The target is the potassium-transporting ATPase B chain from Eubacterium, possibly a single domain of it.

Target sequence: MNAEFTEKAITKQVSKWQVSCQAFAGTQLEELAAMTALCYKDDNSDMGQAVYRQVCQHYPNADAIFKNIGCRWVGYNDKTGLSGVNIDGNIIRKGSADAVQNYFLALGHAFPDACILAEKAARTLGHKTEVICKNGRVIGMVTLVLEQAVLSKNQKNENALSA

Starting minibinder: SVRLEFFNFNDGVSVVVDIPDEVKTLRDGIRFARKVYNELREEGVPEKFAKLVAAQIIALGAKREEEAEQ

Predicted starting complex, target first:
Amino acid sequence: MNAEFTEKAITKQVSKWQVSCQAFAGTQLEELAAMTALCYKDDNSDMGQAVYRQVCQHYPNADAIFKNIGCRWVGYNDKTGLSGVNIDGNIIRKGSADAVQNYFLALGHAFPDACILAEKAARTLGHKTEVICKNGRVIGMVTLVLEQAVLSKNQKNENALSA
Amino acid sequence: SVRLEFFNFNDGVSVVVDIPDEVKTLRDGIRFARKVYNELREEGVPEKFAKLVAAQIIALGAKREEEAEQ
Repeated sequence: MNAEFTEKAITKQVSKWQVSCQAFAGTQLEELAAMTALCYKDDNSDMGQAVYRQVCQHYPNADAIFKNIGCRWVGYNDKTGLSGVNIDGNIIRKGSADAVQNYFLALGHAFPDACILAEKAARTLGHKTEVICKNGRVIGMVTLVLEQAVLSKNQKNENALSA
Repeated sequence: SVRLEFFNFNDGVSVVVDIPDEVKTLRDGIRFARKVYNELREEGVPEKFAKLVAAQIIALGAKREEEAEQ
């Protein structure tokens, strides 16, 4: 009981995502956070909901945008690998770097070398990434890392302090 | 120079790094990345986040070296 329960409890606790983002093209972090929240609000994956919750924890005004402006969710399309939202004439999309690159190629938009380099760096570390674009410009990249193994007192204290 | 702008949603930490044009090779990238990593860690930035920043600096130095060899 205790050994099996301890192992299941440890595994359950290591399913917590650490989420960060990087801004591109001079995008302000507040705007990137709002667009990220919009793209992930209706994403039903565990990863997508982790992104949404963490963004809203630090940018609560993103919720106000959802409530006061008509957003149209664009569900995941398995042919393009993209999902996102249409809001106030803006087309906001997210997906893997490969999916957004293909999307930009089809539209005749240049995909920035800085984002290619950022994705490769994250991949070398074993991190997951999703690229966020607005109206044919890459505005940011979300990086996700699944936390491992044993919860420590320091990890719990860090989470409490960041709240 | 190149500006990198990051935000960690878990703890609300933002990081801005300006990479000088003097970072032209893989060796330059590694040296500058180590300096930035150590500074971020001294400021309490989590290790995995600081490693992500460092990895991009190293990759930029390597890319600049490759471009100069063409």

All structures and binding effects described here are computed estimates that would need confirming by experiment.

## Trial 1: Leu52 in helix 2

Under p.Leu52Asn, predicted affinity for the target goes down. The binder's Leu52 rests against the target's Ala122, Leu125 and Thr143, a largely nonpolar patch that asparagine only grazes. The binder's Phe9 also loses contact with the target's Ser20 and Tyr59. A small polar amide is probably a poor cover for a surface that suits a branched hydrocarbon. The starting design remains the parent sequence.

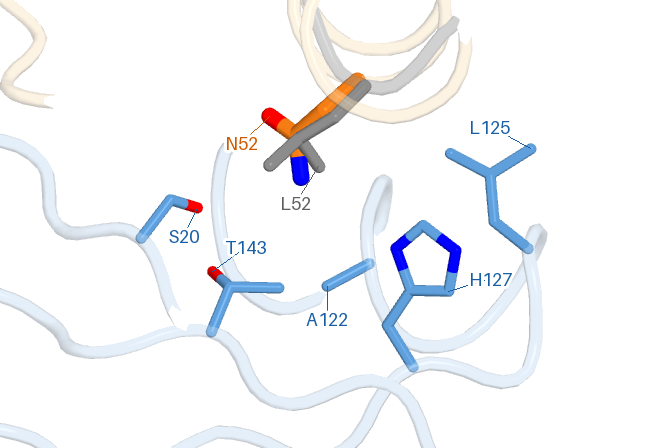
The p.Leu52Asn site, with the old side chain in gray, the new one in orange, and target residues including Ala122, Leu125 and Thr143 in blue. Throughout, dashed lines are the polar contacts of just the one model drawn; the description keeps to bonds found in a majority of the models.

## Trial 2: Gly12 in strand 2

Relative to the parent sequence, p.Gly12Lys is predicted to bind worse. Glycine scarcely reaches the target's His58, whereas lysine lies against it. Nearby, the binder's Phe7 gains contact with target Cys21, while its Phe9 loses target Ser20. Glycine allows backbone shapes that other residues resist, and losing that freedom may outweigh the added contact. Gly12 stays.

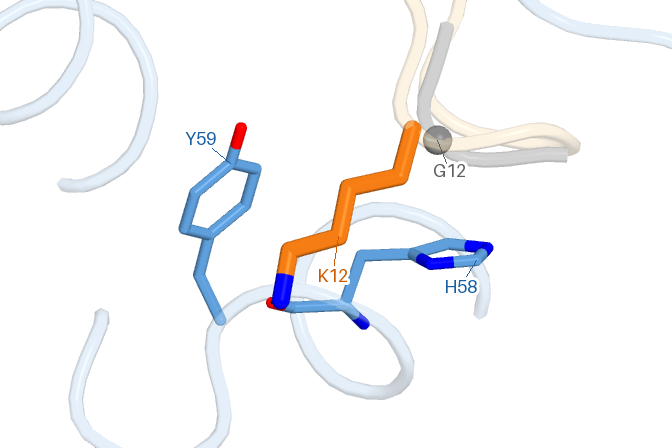
The p.Gly12Lys change beside target His58 and Tyr59.

## Trial 3: Phe9 in the loop

The computed verdict on p.Phe9Leu is reduced binding. Phenylalanine nestles among the target's Val19, Ser20, Cys21, Gln54, Val55 and Tyr59. Leucine preserves the backbone hydrogen bonds to target Val19 and His58 but no longer reaches Ser20, Gln54 or Tyr59. Although the binder's Phe7 picks up target Cys21, the smaller side chain seems to underfill this site, and Phe9 is kept.

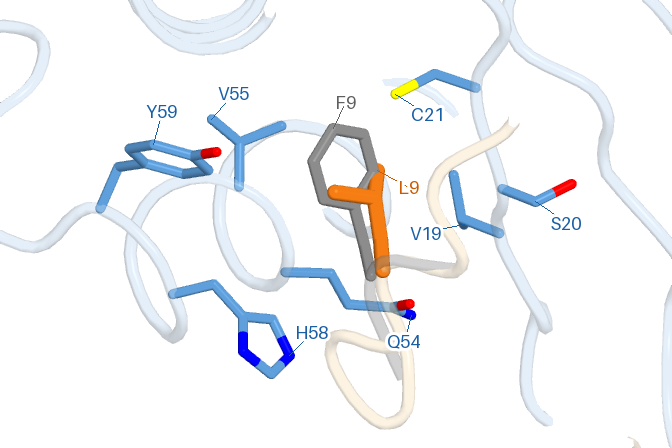
The p.Phe9Leu change among target Val19, Ser20, Cys21, Gln54, Val55, His58 and Tyr59.

## Trial 4: Glu5 in strand 1

With p.Glu5Pro in place, the modelled binder appears to underperform the parent sequence. The backbone hydrogen bond to target Ala23 survives, and proline adds packing against target Ala23 and Leu29, but the binder's Gln56 loses contact with target Ala121. Proline's ring restricts the backbone and often fits strands poorly, which may be the cost here. Glu5 stays.

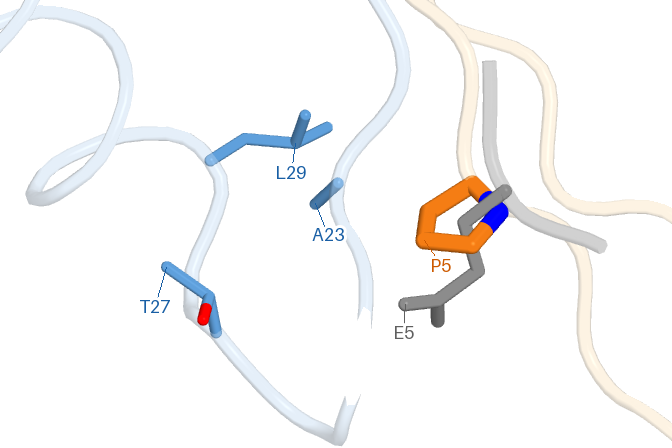
The p.Glu5Pro change near target Ala23, Thr27 and Leu29.

## Trial 5: Ala55 in helix 2

Under p.Ala55Leu, predicted affinity holds about steady. Alanine already meets the target's Ala121 and Leu125, and leucine extends to Thr124. The binder's Asn10 also gains a hydrogen bond to target Gln18, and its Leu52 reaches target Ala121. There seems to be room for more bulk but little reward for it, so the change is not carried forward.

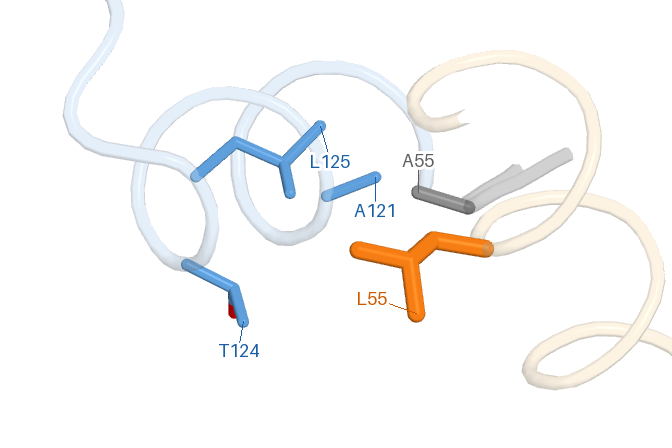
The p.Ala55Leu change against target Ala121, Thr124 and Leu125.

## Trial 6: Leu4 in strand 1

Relative to the parent sequence, p.Leu4Phe is expected to bind about the same. Leucine only brushes the target's Gln22, and phenylalanine adds an equally faint touch on target Leu117. Exchanging one large nonpolar side chain for another appears to matter little at this margin of the interface. Leu4 is retained.

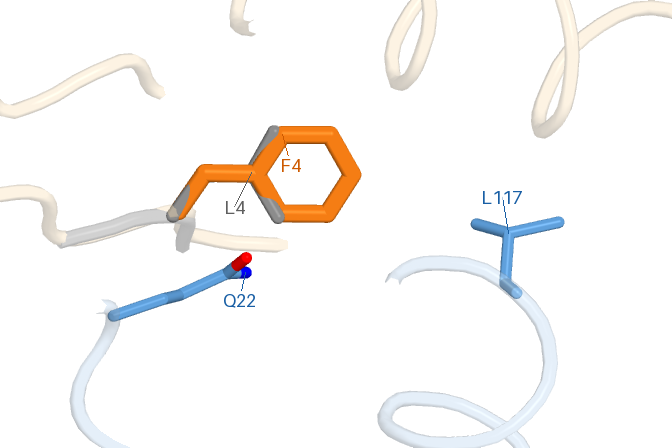
The p.Leu4Phe change with target Gln22 and Leu117.

## Trial 7: Phe9 in the loop

The computed verdict on p.Phe9Lys is greatly reduced binding. The parent's ring is surrounded by target residues including Val19, Cys21 and Val55, but the lysine variant cannot be placed reliably on the target, so its contacts are unknown. Burying a charge among such neighbours would probably be costly. Together with the leucine result, this suggests that both size and nonpolar character matter. Phe9 stays.

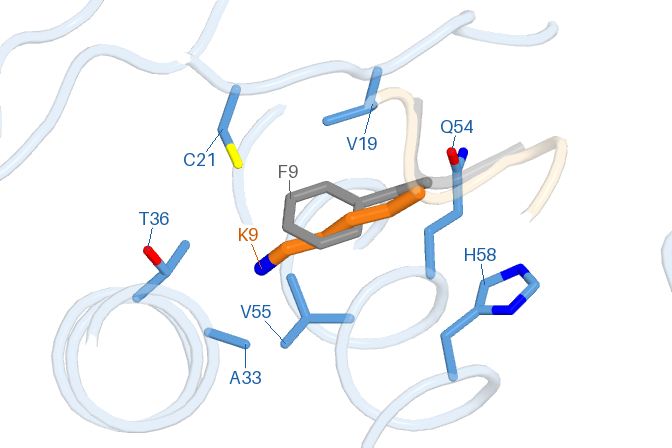
The p.Phe9Lys variant laid onto the parent's pose, with target residues including Val19, Cys21, Ala33 and Val55.

## Trial 8: Leu4 in strand 1

With p.Leu4Asn in place, the binder is predicted to fall far short of the parent sequence. Leucine's glancing contact with target Gln22 cannot explain so large a loss, and the variant has no dependable binding arrangement to inspect. Since phenylalanine is tolerated and asparagine is not, a nonpolar residue here may support the binder's own fold. The change is dropped.

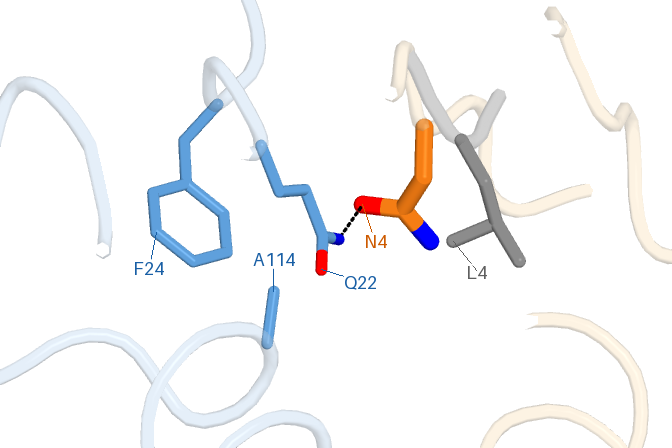
The p.Leu4Asn change with target Gln22, Phe24 and Ala114.

## Trial 9: Gln56 in helix 2

Under p.Gln56Asn, predicted affinity goes up sharply. Glutamine hydrogen-bonds to the target's Gln22 and lies against its Ala118 and Ala121. Asparagine, one methylene shorter, keeps only the Ala121 contact, so the contacts alone do not explain the gain. Perhaps the shorter amide lets the helix settle more comfortably against the target. This variant becomes the parent sequence.

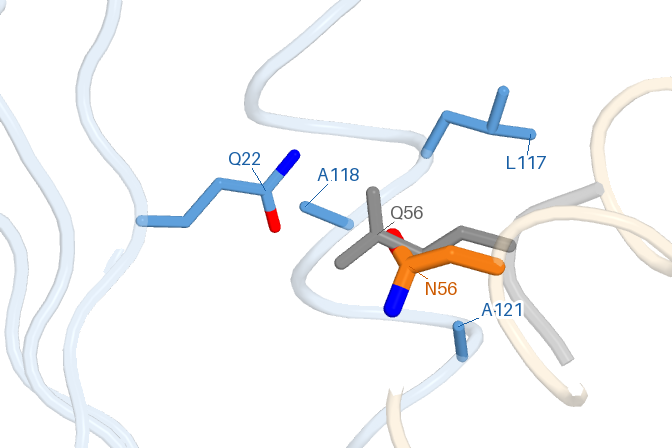
The p.Gln56Asn change among target Gln22, Leu117, Ala118 and Ala121.

## Trial 10: Phe6 in strand 1

Relative to the new parent sequence, p.Phe6Tyr is predicted to bind far worse. Both rings lie against target Gln22, and tyrosine adds a hydrogen bond to it. The binder's Asn56 also bonds to that glutamine and trades target Ala121 for Ala118, while the binder's Ala59 and Leu60 lose target Leu117. The extra hydroxyl may therefore gain its bond at the expense of helix packing. Phe6 stays.

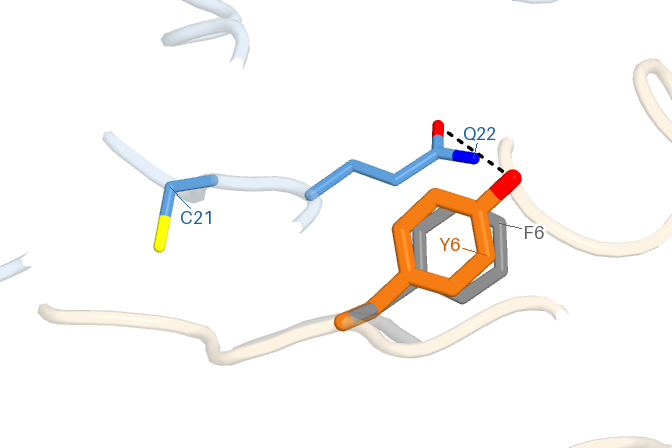
The p.Phe6Tyr change beside target Cys21 and Gln22.

## Trial 11: Leu52 in helix 2

The computed verdict on p.Leu52Met is much weaker binding. Methionine retains leucine's contact with target Thr143 but gives up Ala122 and Leu125. The binder's Glu67 also comes close to the target's Asp113, bringing negative charges together. As asparagine also fares worse here, the patch seems to favor leucine's branched shape as well as its nonpolar character. Leu52 is kept.

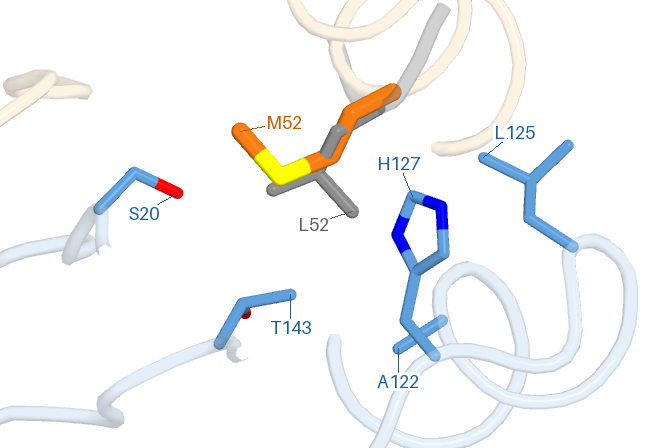
The p.Leu52Met change with target Ser20, Ala122, Leu125, His127 and Thr143.

## Trial 12: Phe49 in helix 2

With p.Phe49Tyr in place, the modelled binder appears to underperform the parent sequence by a wide margin. Either ring meets target Ser20, and the differences lie elsewhere: the binder's Lys48 loses packing against target Glu147, and its Ala59 and Leu60 lose target Leu117. Accommodating the hydroxyl may shift the helix, much as inferred at position 6. Phe49 stays.

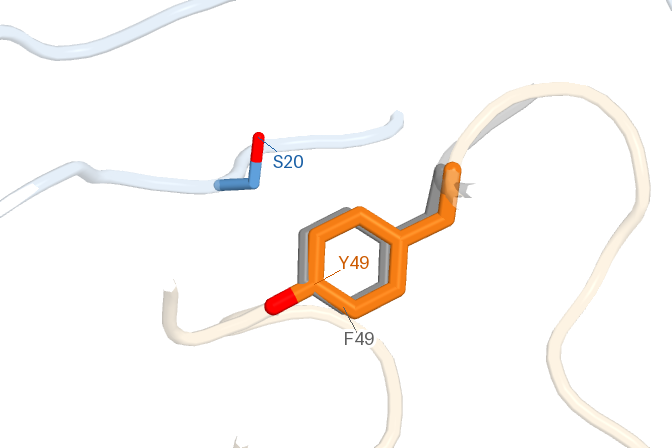
The p.Phe49Tyr change next to target Ser20.

## Trial 13: Leu60 in helix 2

Under p.Leu60Glu, predicted affinity goes up. Leucine sits against target Leu117, whereas glutamate hardly meets it, and the salt bridge between the binder's Lys63 and target Asp113 disappears. These losses do not account for the improvement. One possibility is that the position is partly exposed to water and suits a charged side chain. Glu60 joins Asn56 in the parent sequence.

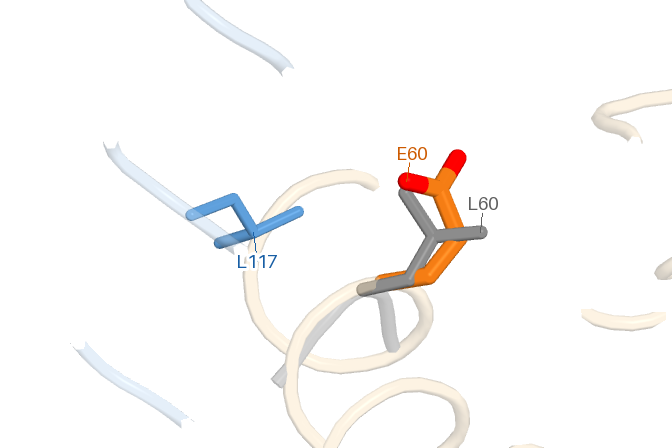
The p.Leu60Glu change next to target Leu117.

## Trial 14: Glu60 in helix 2

Relative to the parent sequence, p.Glu60Phe is expected to bind worse. Phenylalanine replaces glutamate's faint contact with packing against the target's Ala114 and Leu117. Both nonpolar residues seen here thus touch the target more yet fare worse than glutamate, which supports the idea that polarity or charge matters more than contact at this position. Glu60 stays.

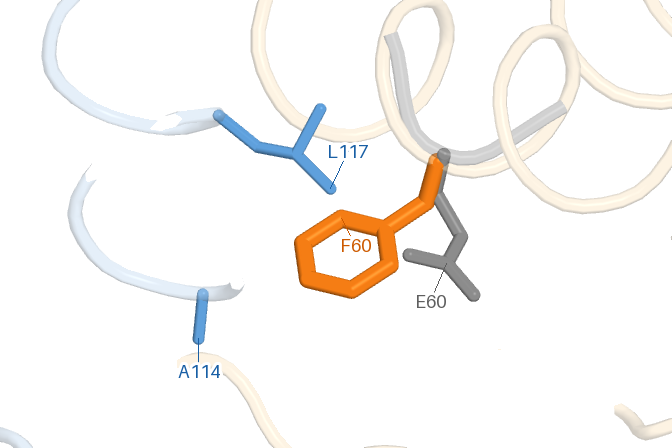
The p.Glu60Phe change beside target Ala114 and Leu117.

## Trial 15: Val13 in strand 2

The computed verdict on p.Val13Ile is improved binding. Neither residue makes lasting contact with the target, so the effect is probably indirect. The binder's Asn10 now rests against target Gln54, and its Lys48 hydrogen-bonds to the backbone of target Leu146. Isoleucine keeps valine's strand-friendly branching, and its extra carbon may adjust packing within the binder. The change is carried forward.

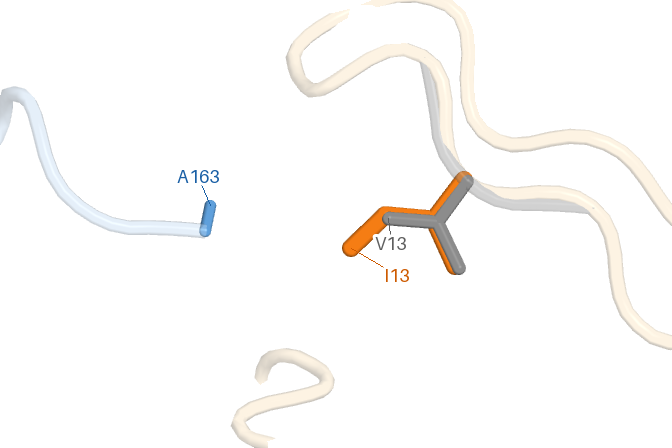
The p.Val13Ile change, shown with target Ala163.

## Trial 16: Phe9 in the loop

With p.Phe9Leu in place on this updated background, the binder is predicted to underperform the parent sequence. The backbone hydrogen bonds persist, but leucine loses the ring's contacts with target Cys21, Ala33 and Tyr59. The binder's Phe7 gains target Cys21, while the new contacts of its Asn10 and Lys48 vanish. As in trial 3, leucine seems too small for the site, and Phe9 stays.

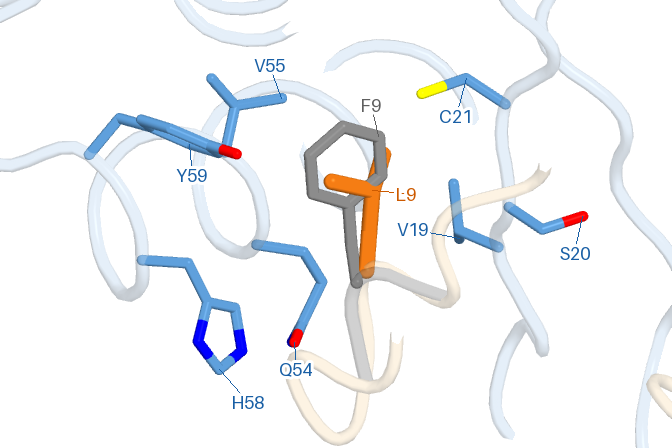
The p.Phe9Leu change with target residues including Val19, Cys21, Val55 and Tyr59.

## The resulting design

The best design is that of trial 15, p.Val13Ile/p.Gln56Asn/p.Leu60Glu. It is predicted to bind far better than the starting design, and its interface is modelled with confidence.

Final sequence: SVRLEFFNFNDGISVVVDIPDEVKTLRDGIRFARKVYNELREEGVPEKFAKLVAANIIAEGAKREEEAEQ

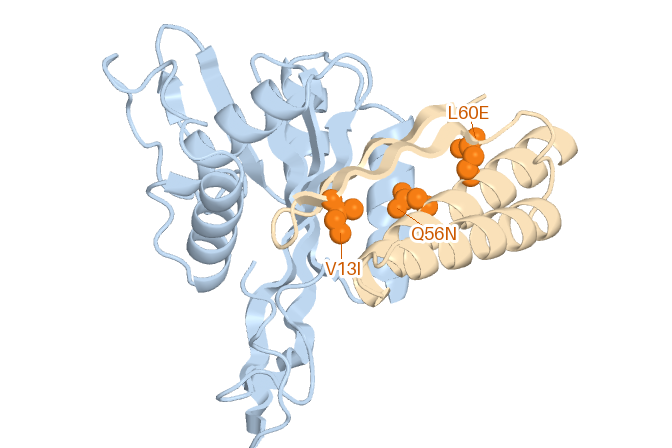
The whole final complex, with the target in pale blue, the binder in pale orange, and the side chains changed by p.Val13Ile/p.Gln56Asn/p.Leu60Glu as orange spheres.

## What this target wants

The predictions favor a binder that pairs with a target strand and lays a helix alongside. The backbones of binder Glu5, Phe7 and Phe9 hydrogen-bond to target Ala23, Cys21 and Val19, respectively, with binder Asn10 extending the bonding to target Trp17. Position 9 does best with a large nonpolar ring, and phenylalanine is preferred to tyrosine at positions 6 and 49.

On the binder's helix, the models favor leucine at position 52 against target Ala122, Leu125 and Thr143. Alanine suffices at 55, binder Ala59 and Lys63 cover target Leu117, and binder Lys48 reaches target Val145 through Glu147. The shorter amide is preferred at 56 and glutamate at 60. With little or no target contact, binder position 4 favors a large nonpolar residue and position 13 isoleucine over valine.

The predictions argue against proline at binder position 5, lysine at 9 or 12, leucine at 9, asparagine at 4 or 52, methionine at 52 and bulky nonpolar residues at 60. They also caution against adding contacts for their own sake, since none of the favored side chains touches the target more than the one it replaces.